Variants of an antibody Fv against lymphocyte antigen 75

The target was the C-type lectin domain of human lymphocyte antigen 75.

Target sequence: YLNNLYKIIPKTLTWHSAKRECLKSNMQLVSITDPYQQAFLSVQALLHNSSLWIGLFSQDDELNFGWSDGKRLHFSRWAETNGQLEDCVVLDTDGFWKTVDCNDNQPGAICYY

Starting heavy and light chains, each numbered sequentially: VH: EVQLVESGGGLVQPGGSLKLSCAASGFTSSNSDVNWVRQAPGKGLEWVARIRRKAQNYDTYYADSVKDRFTISRDDSKNTAYLQMNNLKTEDTAVYYCARKGPGNSPYFEYWGQGTLVTVSS VL: QTVVTQEPSLTVSPGGTVTLTCGSSTGAIEESDNVNWVQQKPGQAPRGLIGSYDYKYSGTPARFSGSLLGGKAALTLSGVQPEDEAEYYCLLRDGNLFVFGGGTKLTVL

Computed backbone of the complex, before any changes:
């Protein structure tokens, strides 16, 4: 979409394994940097009925999130949180970004480039 | 540069108590999961206890073999975790290691200390 | 209780390739089992090698690789060195708990 190729990996993965799977295809875990991209990917997450790893993660134990491909974090779509925050992030089927333990499984990931 | 140093081991009689410490240095934050793992003489590694970081409300978990006798705790201001061991048994004789998750998205057992020996014998 | 099974011992020649395996009594190992591989040389403390079945920890030599293979976790050493002689433990996550395997003694001859 918008001169980008997107690939959904429909494979149960941890965040780190998802990043490696994207790299094997010469792609990156997706960075979501604008509301049109977000809207497109939200529809894909809903159609797949799966929460999907995205490239957002905390680089330290202070919850300082950044994109794994180095893009600037200024657009966001965070879900409201009512509890414990984790270091990795999924795009959920409701279109919101939710933190998840990086070592837990998720049913898929979104690669681009 | 990153170090974990265990202390507090020693010789104790069955039924006794010891408190182990795991002091961390060289980490940018005290805020990560800590595990205790032990190794009886000539035996393999056995996971003992886990304490989550502040973001997970310091939740604690124990192996069945030590549940209700051991208590894991932490003091983030000192970057130190503790293992209070009560009602010690001869089968608790082991080298006790602490292991710590790396920062951020790292998996669970990146960093290990050098261990402290606990001997439980009469 | 989950039982984690490893080969008790394996032997490899210097420069050779060896694969250590890790199996679970509860079924095929999945990524959510979050396998870690830990090296312990004689008389030394354990050292983390690999987490999340294939993630190399800082300082892990390139000759070590992790994978999931045939329902088991695998640690492959390619181009084995004499200093790789050690005991290798795998461990699995079981919810919020962890379970170690019995260890594999790797002999380099």
């Amino acid at each position: 979409y918008l001169n980008n190729l997107y690939k959904i990996i429909p494979k149960t993965l941890t965040w780190h394994s998802a990043k490696r799977e994207c790299l094997k295809s010469n792609m990156q875990l997706v960075s979501i940097t604008d509301p049109y991209q977000q809207a497109f990917l939200s529809v894909q997450a809903l159609l797949h009925n799966s929460s999907l790893w995205i490239g957002l993660f905390s680089q330290d134990d202070e919850l300082n999130f950044g994109w794994s491909d180095g893009k600037r974090l200024h657009f966001s779509r965070w879900a409201e949180t009512n509890g414990q925050l984790e270091d990795c992030v999924v795009l959920d089927t409701d279109g919101f970004w939710k933190t998840v333990d990086c070592n837990d499984n998720q049913p898929g990931a979104i690669c681009y480039y | 540069e990153v170090q974990l140093v265990e202390s507090g081991g020693g010789l104790v009689q069955p039924g006794g108590s010891l408190k182990l410490s795991c002091a961390a240095s060289g980490f940018t934050s005290s805020n990560s999961d800590v595990n205790w793992v032990r190794q009886a003489p000539g035996k393999g590694l056995e996971w003992v206890a886990r304490i989550r970081r502040k973001a997970q409300n310091y939740d604690t978990y124990y192996a069945d073999s030590v549940k209700d006798r051991f208590t894991i705790s932490r003091d983030d201001s000192k970057n130190t975790a503790y293992l209070q061991m009560n009602n010690l048994k001869t089968e608790d004789t082991a080298v006790y290691y602490c292991a710590r998750k790396g920062p951020g998205n790292s998996p669970y057992f990146e960093y290990w200390g050098q261990g402290t020996l606990v001997t439980v014998s009469s | 209780q989950t039982v984690v099974t490893q080969e008790p011992s394996l032997t490899v020649s210097p420069g050779g390739t060896v694969t250590l395996t890790c199996g679970s009594s509860t079924g095929a190992i999945e990524e959510s089992d979050n396998v870690n591989w830990v090296q312990q040389k004689p008389g030394q403390a354990p050292r983390g090698l690999i987490g999340s079945y294939d993630y190399k920890y800082s300082g892990t030599p390139a000759r070590f690789s992790g994978s999931l293979l045939g329902g088991k976790a695998a640690l492959t050493l390619s181009g084995v060195q004499p200093e790789d002689e050690a005991e290798y433990y795998c461990l699995l996550r079981d919810g919020n708990l962890f379970v170690f395997g019995g260890g594999t003694k790797l002999t380099v001859l």

All structures here were computed, and every effect on binding is a prediction that no experiment has checked.

The first candidate combined heavy Q56S/N105D with light K56R, and the modelled interaction got stronger. The starting design had no reliable placement on the target, so there were no old contacts to compare. Now heavy S56, in CDR-H2, hydrogen-bonded to target E86. Heavy D105, in CDR-H3, lay against target W15, H16, F57 and C102, bonding to H16 through both backbone and side chain. Light R56, in CDR-L2, made no lasting contact. No single change could take the credit, and all three went forward in the incumbent, the best design so far.

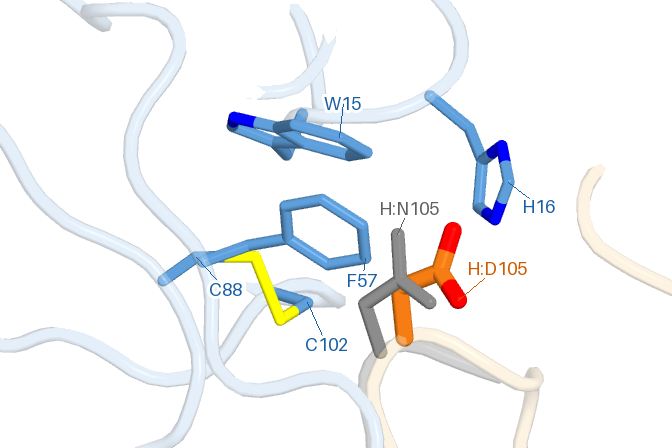
Heavy N105D is shown with the old side chain in gray, the new one in orange, and target W15, H16, F57 and C102 in blue. Each close-up shows one of several predicted models, with close polar atoms joined by dashes; a bond that most other predictions lack is treated as absent in the text.

Next came light R93T, in CDR-L3, which was computed to be favorable. The arginine had formed a salt bridge with target D104 and a hydrogen bond to the backbone of target N103, whereas threonine held nothing steadily. Elsewhere, heavy R53 gained a salt bridge with target D101, and heavy N31 lost a bond to the backbone of target D61. Removing a bulky side chain may have let the antibody settle differently, but the local contacts did not explain the gain. The threonine was carried forward.

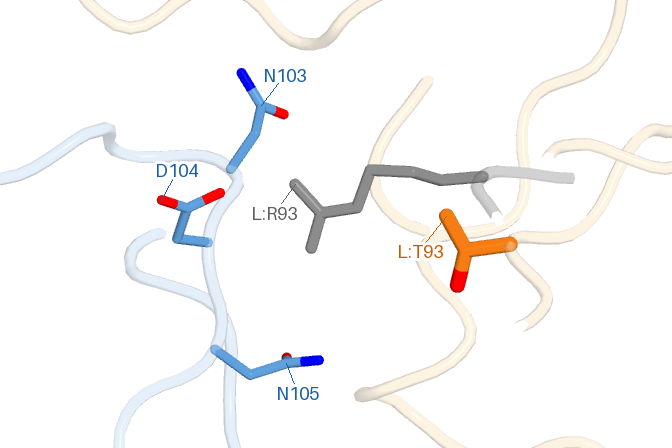
Light R93T is shown beside target N103, D104 and N105.

Heavy D105N restored the starting residue, and the modelled interaction strengthened, giving a new incumbent. Asparagine gave up the side-chain hydrogen bond and packing with target H16, but kept the backbone bonds to target H16 and S58 and still rested on target F57 and C102. Heavy P107 and light S52 now packed against that histidine. A neutral amide usually costs less to shield from water than a carboxylate, which may be why it suited this partly nonpolar spot.

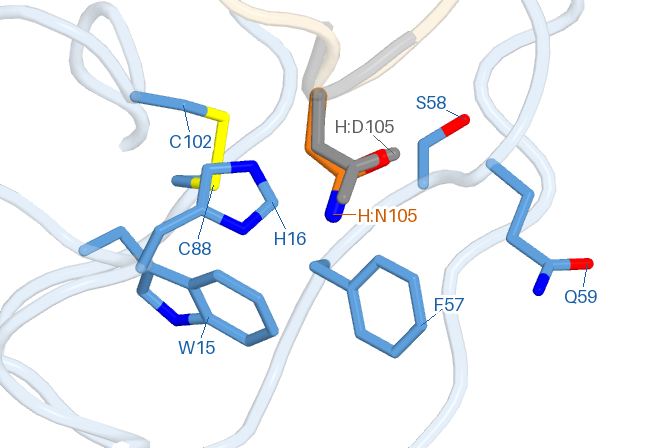
Heavy D105N appears among target H16, F57, S58 and C102.

The following candidate paired heavy R53Y with light T93K and was computed to be favorable. In CDR-H2, heavy R53 had made salt bridges with target E86 and D101. Tyrosine hydrogen-bonded to both and also packed against them, offering a ring surface as well as a polar tip. Light K93 recovered the salt bridge to target D104 that threonine lacked. Heavy S29 and N31 gained bonds to target D61 and D87 respectively, while heavy Y108 lost one to target D104. Either change could have driven the gain, and both entered the incumbent.

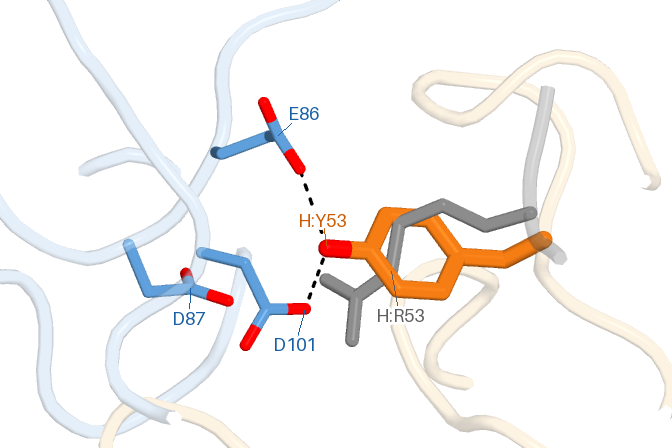
Heavy R53Y is drawn with target E86, D87 and D101.

With heavy N31R, in CDR-H1, the modelled interaction stayed about the same. Asparagine had hydrogen-bonded to target D87 and the backbone of target L85. Arginine made a salt bridge with target D87, reached the backbone of target D60 and D61, and packed along target D61, L63 and D87. Heavy F27 and T28 also met target D61, but heavy S29 and G104 lost their bonds to it. The gains and losses may have cancelled, and the incumbent stayed.

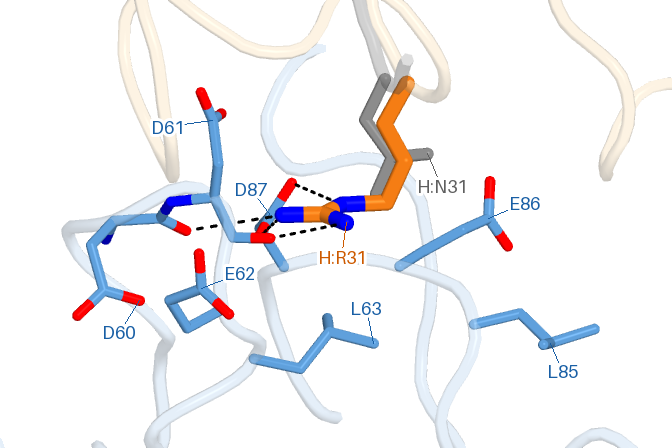
Heavy N31R is shown near target D60, D61, L63, L85 and D87.

At the same position, heavy N31K was computed to be unfavorable and was dropped. Lysine also formed a salt bridge with target D87 and touched target D61, but it gave up asparagine's bond to the target backbone without making those that arginine had. Positive charge alone seemed insufficient here, and hydrogen bonding to the backbone probably mattered too.

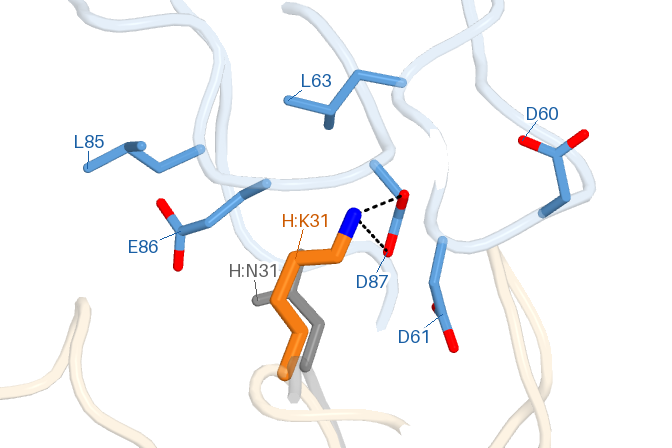
Heavy N31K is shown near target D61, L85 and D87.

Heavy A55S, in CDR-H2, made the modelled interaction slightly weaker. Alanine had rested against target Q84 and E86, while serine lay against target L85 and hydrogen-bonded to E86. Heavy Y53 lost its own bond to that glutamate, and heavy S29 lost its bond to target D61, although new polar contacts formed elsewhere. The added hydroxyl may have competed with the tyrosine for a partner. Alanine was retained.

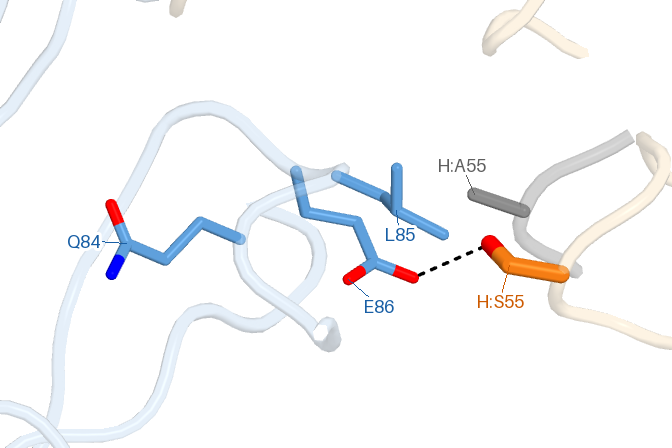
Heavy A55S appears beside target Q84, L85 and E86.

Heavy S30Y, in CDR-H1, was computed to be roughly neutral. Serine had only grazed target D61, and tyrosine packed against it. Among several shifts elsewhere, heavy S29 lost its bond to that aspartate and heavy Y53 stopped packing against target D101. The larger side chain apparently just redistributed contacts, and it was not adopted.

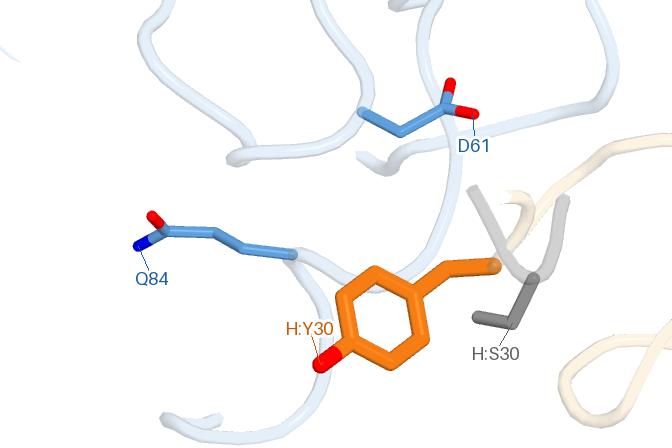
Heavy S30Y is drawn with target D61 and Q84.

Another candidate joined heavy Y108P with light E31D, leaving the modelled interaction essentially unchanged. In CDR-H3, proline lay against target N103 as tyrosine had. In CDR-L1, light E31 had formed a salt bridge with target K11 and touched target L13 and S17. The shorter aspartate paired with target R20 instead and hydrogen-bonded to target S17. Both acids sat near the like charge of target E21, so the swap changed partners without removing that possible repulsion. The incumbent remained.

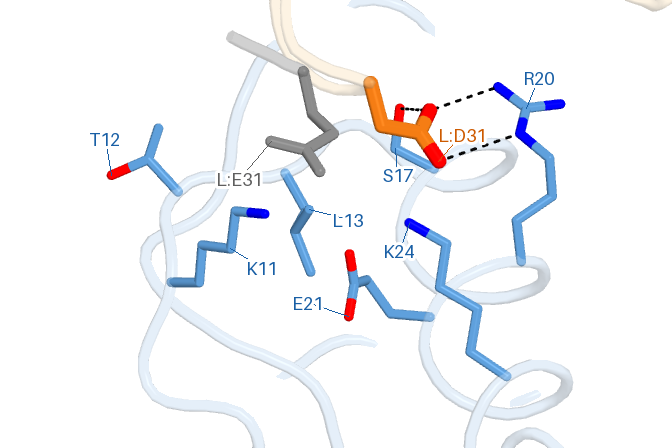
Light E31D is shown among target K11, L13, S17, R20 and E21.

Heavy S29N/K54H together with light N34Y was computed to be unfavorable. Heavy N29 bonded to the backbone of target D61, where serine had bonded to the side chain. Heavy position 54 only brushed the target with either residue. Light N34, in CDR-L1, had touched target T14 and hydrogen-bonded to the backbone of target N103, whereas tyrosine merely leaned on N103. Heavy N31, Y53 and P107 also lost contacts. The missing light-chain hydrogen bond was a plausible cause, but the changes were not separated, and none was kept.

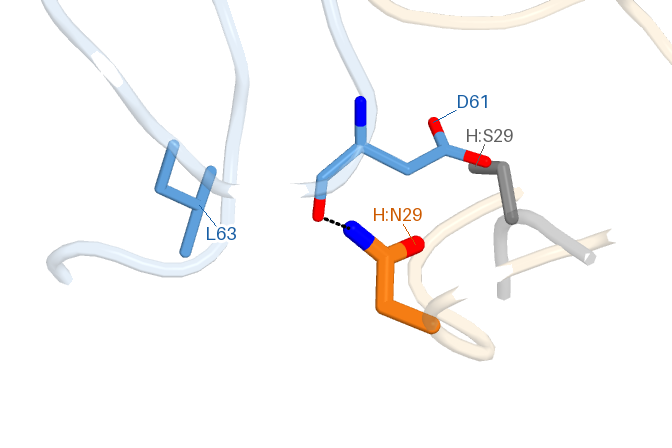
Heavy S29N appears with target D61 and L63.

Heavy N31R was then combined with light E31D, and the computed effect was about neutral. Arginine again reached target D87 and the backbone of target D60 and D61, while heavy S29 and G104 again let go of D61. Light D31 stayed against target S17 but lost the salt bridge to target K11, this time without gaining one to target R20. It looked like another even trade, and the incumbent held.

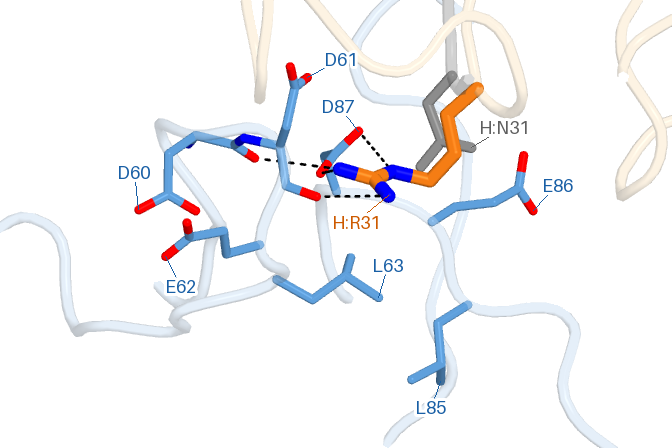
Heavy N31R is drawn with target D60, D61, L63 and D87.

With heavy N31R/Y108P, the modelled interaction got slightly stronger. Arginine replaced asparagine's bonds with the salt bridge to target D87, bonds to the backbone of target D60 and D61, and packing against target D61 and L63. Proline kept tyrosine's contact with target N103. This time heavy S29 and G104 held on to target D61, although light N34 lost touch with target T14. Proline restricts the backbone and may have helped CDR-H3 accommodate the arginine. Neither change had brought a gain in its earlier settings, so the small benefit seemed to depend on the pairing, which became the incumbent.

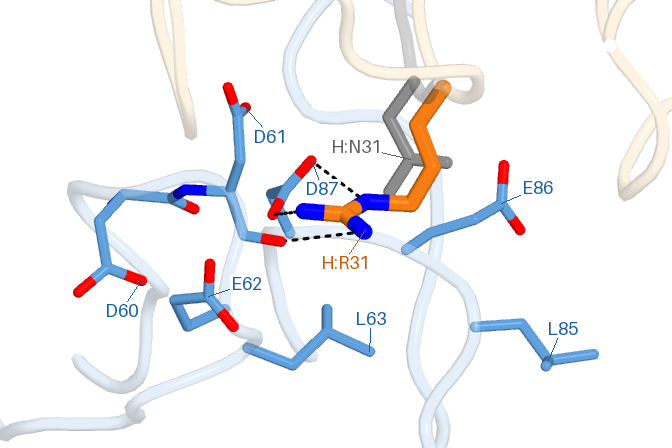
Heavy N31R is shown beside target D60, D61, L63 and D87.

Heavy S56Q, a return to the starting residue, was computed to be favorable and was kept. In the incumbent, serine had only a glancing contact with target E86. Glutamine hydrogen-bonded to it, and the neighboring heavy K54 and A55 came to rest against target Q84. Serine had made such a bond in the first candidate, so the longer reach probably mattered because of how the loop now sat.

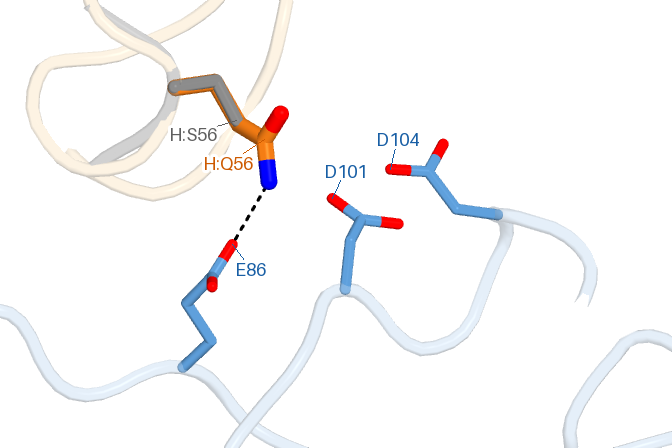
Heavy S56Q appears with target E86, D101 and D104.

Light Y55F, in CDR-L2, made no appreciable difference to the modelled interaction. Both rings packed against target H16, suggesting that the hydroxyl contributed little. Farther away, heavy R31 gained a bond to the backbone of target D60, while some heavy-chain packing against target D61 and Q84 was lost. The incumbent kept its tyrosine.

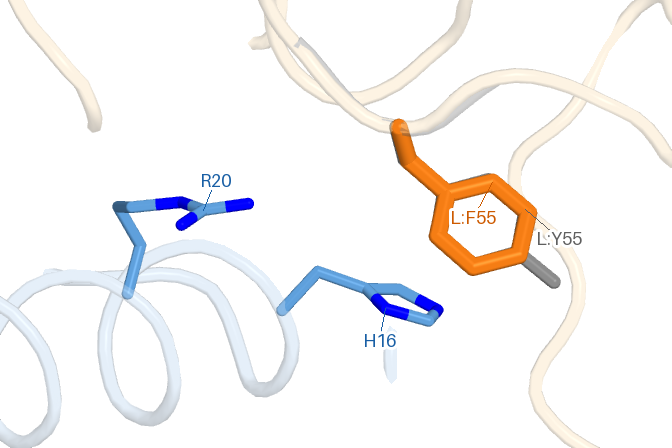
Light Y55F is drawn beside target H16 and R20.

The best design overall was therefore the candidate that added heavy S56Q. It differed from the start by heavy N31R/R53Y/Y108P and light K56R/R93K. Its interface was predicted with confidence, and its modelled interaction was far stronger than that of the start.

Final heavy and light chains: VH: EVQLVESGGGLVQPGGSLKLSCAASGFTSSRSDVNWVRQAPGKGLEWVARIRYKAQNYDTYYADSVKDRFTISRDDSKNTAYLQMNNLKTEDTAVYYCARKGPGNSPPFEYWGQGTLVTVSS VL: QTVVTQEPSLTVSPGGTVTLTCGSSTGAIEESDNVNWVQQKPGQAPRGLIGSYDYRYSGTPARFSGSLLGGKAALTLSGVQPEDEAEYYCLLKDGNLFVFGGGTKLTVL

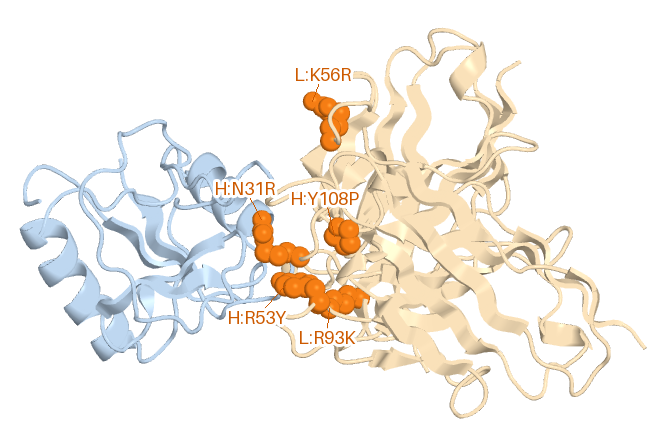
The whole final complex is shown with the target in pale blue, the binder in pale orange, and side chains that differ from the start as orange spheres.

So what did this target want from a binder? Along its acidic loops, the predictions favored positive charges mixed with neutral hydrogen-bonding groups. Heavy R31 paired with target D87 while reaching the nearby backbone, heavy R52 paired with target D101 and D104, and light K93 with target D104. Around target E86, they favored an aromatic hydrogen-bond donor at heavy 53, a small nonpolar residue at heavy 55 and a long amide at heavy 56.

Against target F57 and C102, the models preferred a neutral amide at heavy 105, with its backbone bonded to target H16 and S58. That histidine was also covered by heavy P107, light S52 and an aromatic ring at light 55. Proline at heavy 108 was modestly favored in the company of heavy R31.

The predictions argued against aspartate at heavy 105, lysine at heavy 31 and, mildly, serine at heavy 55. Less certainly, they supported keeping light N34 bonded to the backbone of target N103. New contacts often brought no computed benefit when they displaced existing ones, so the predictions favored judging each side chain together with what its neighbors kept or lost.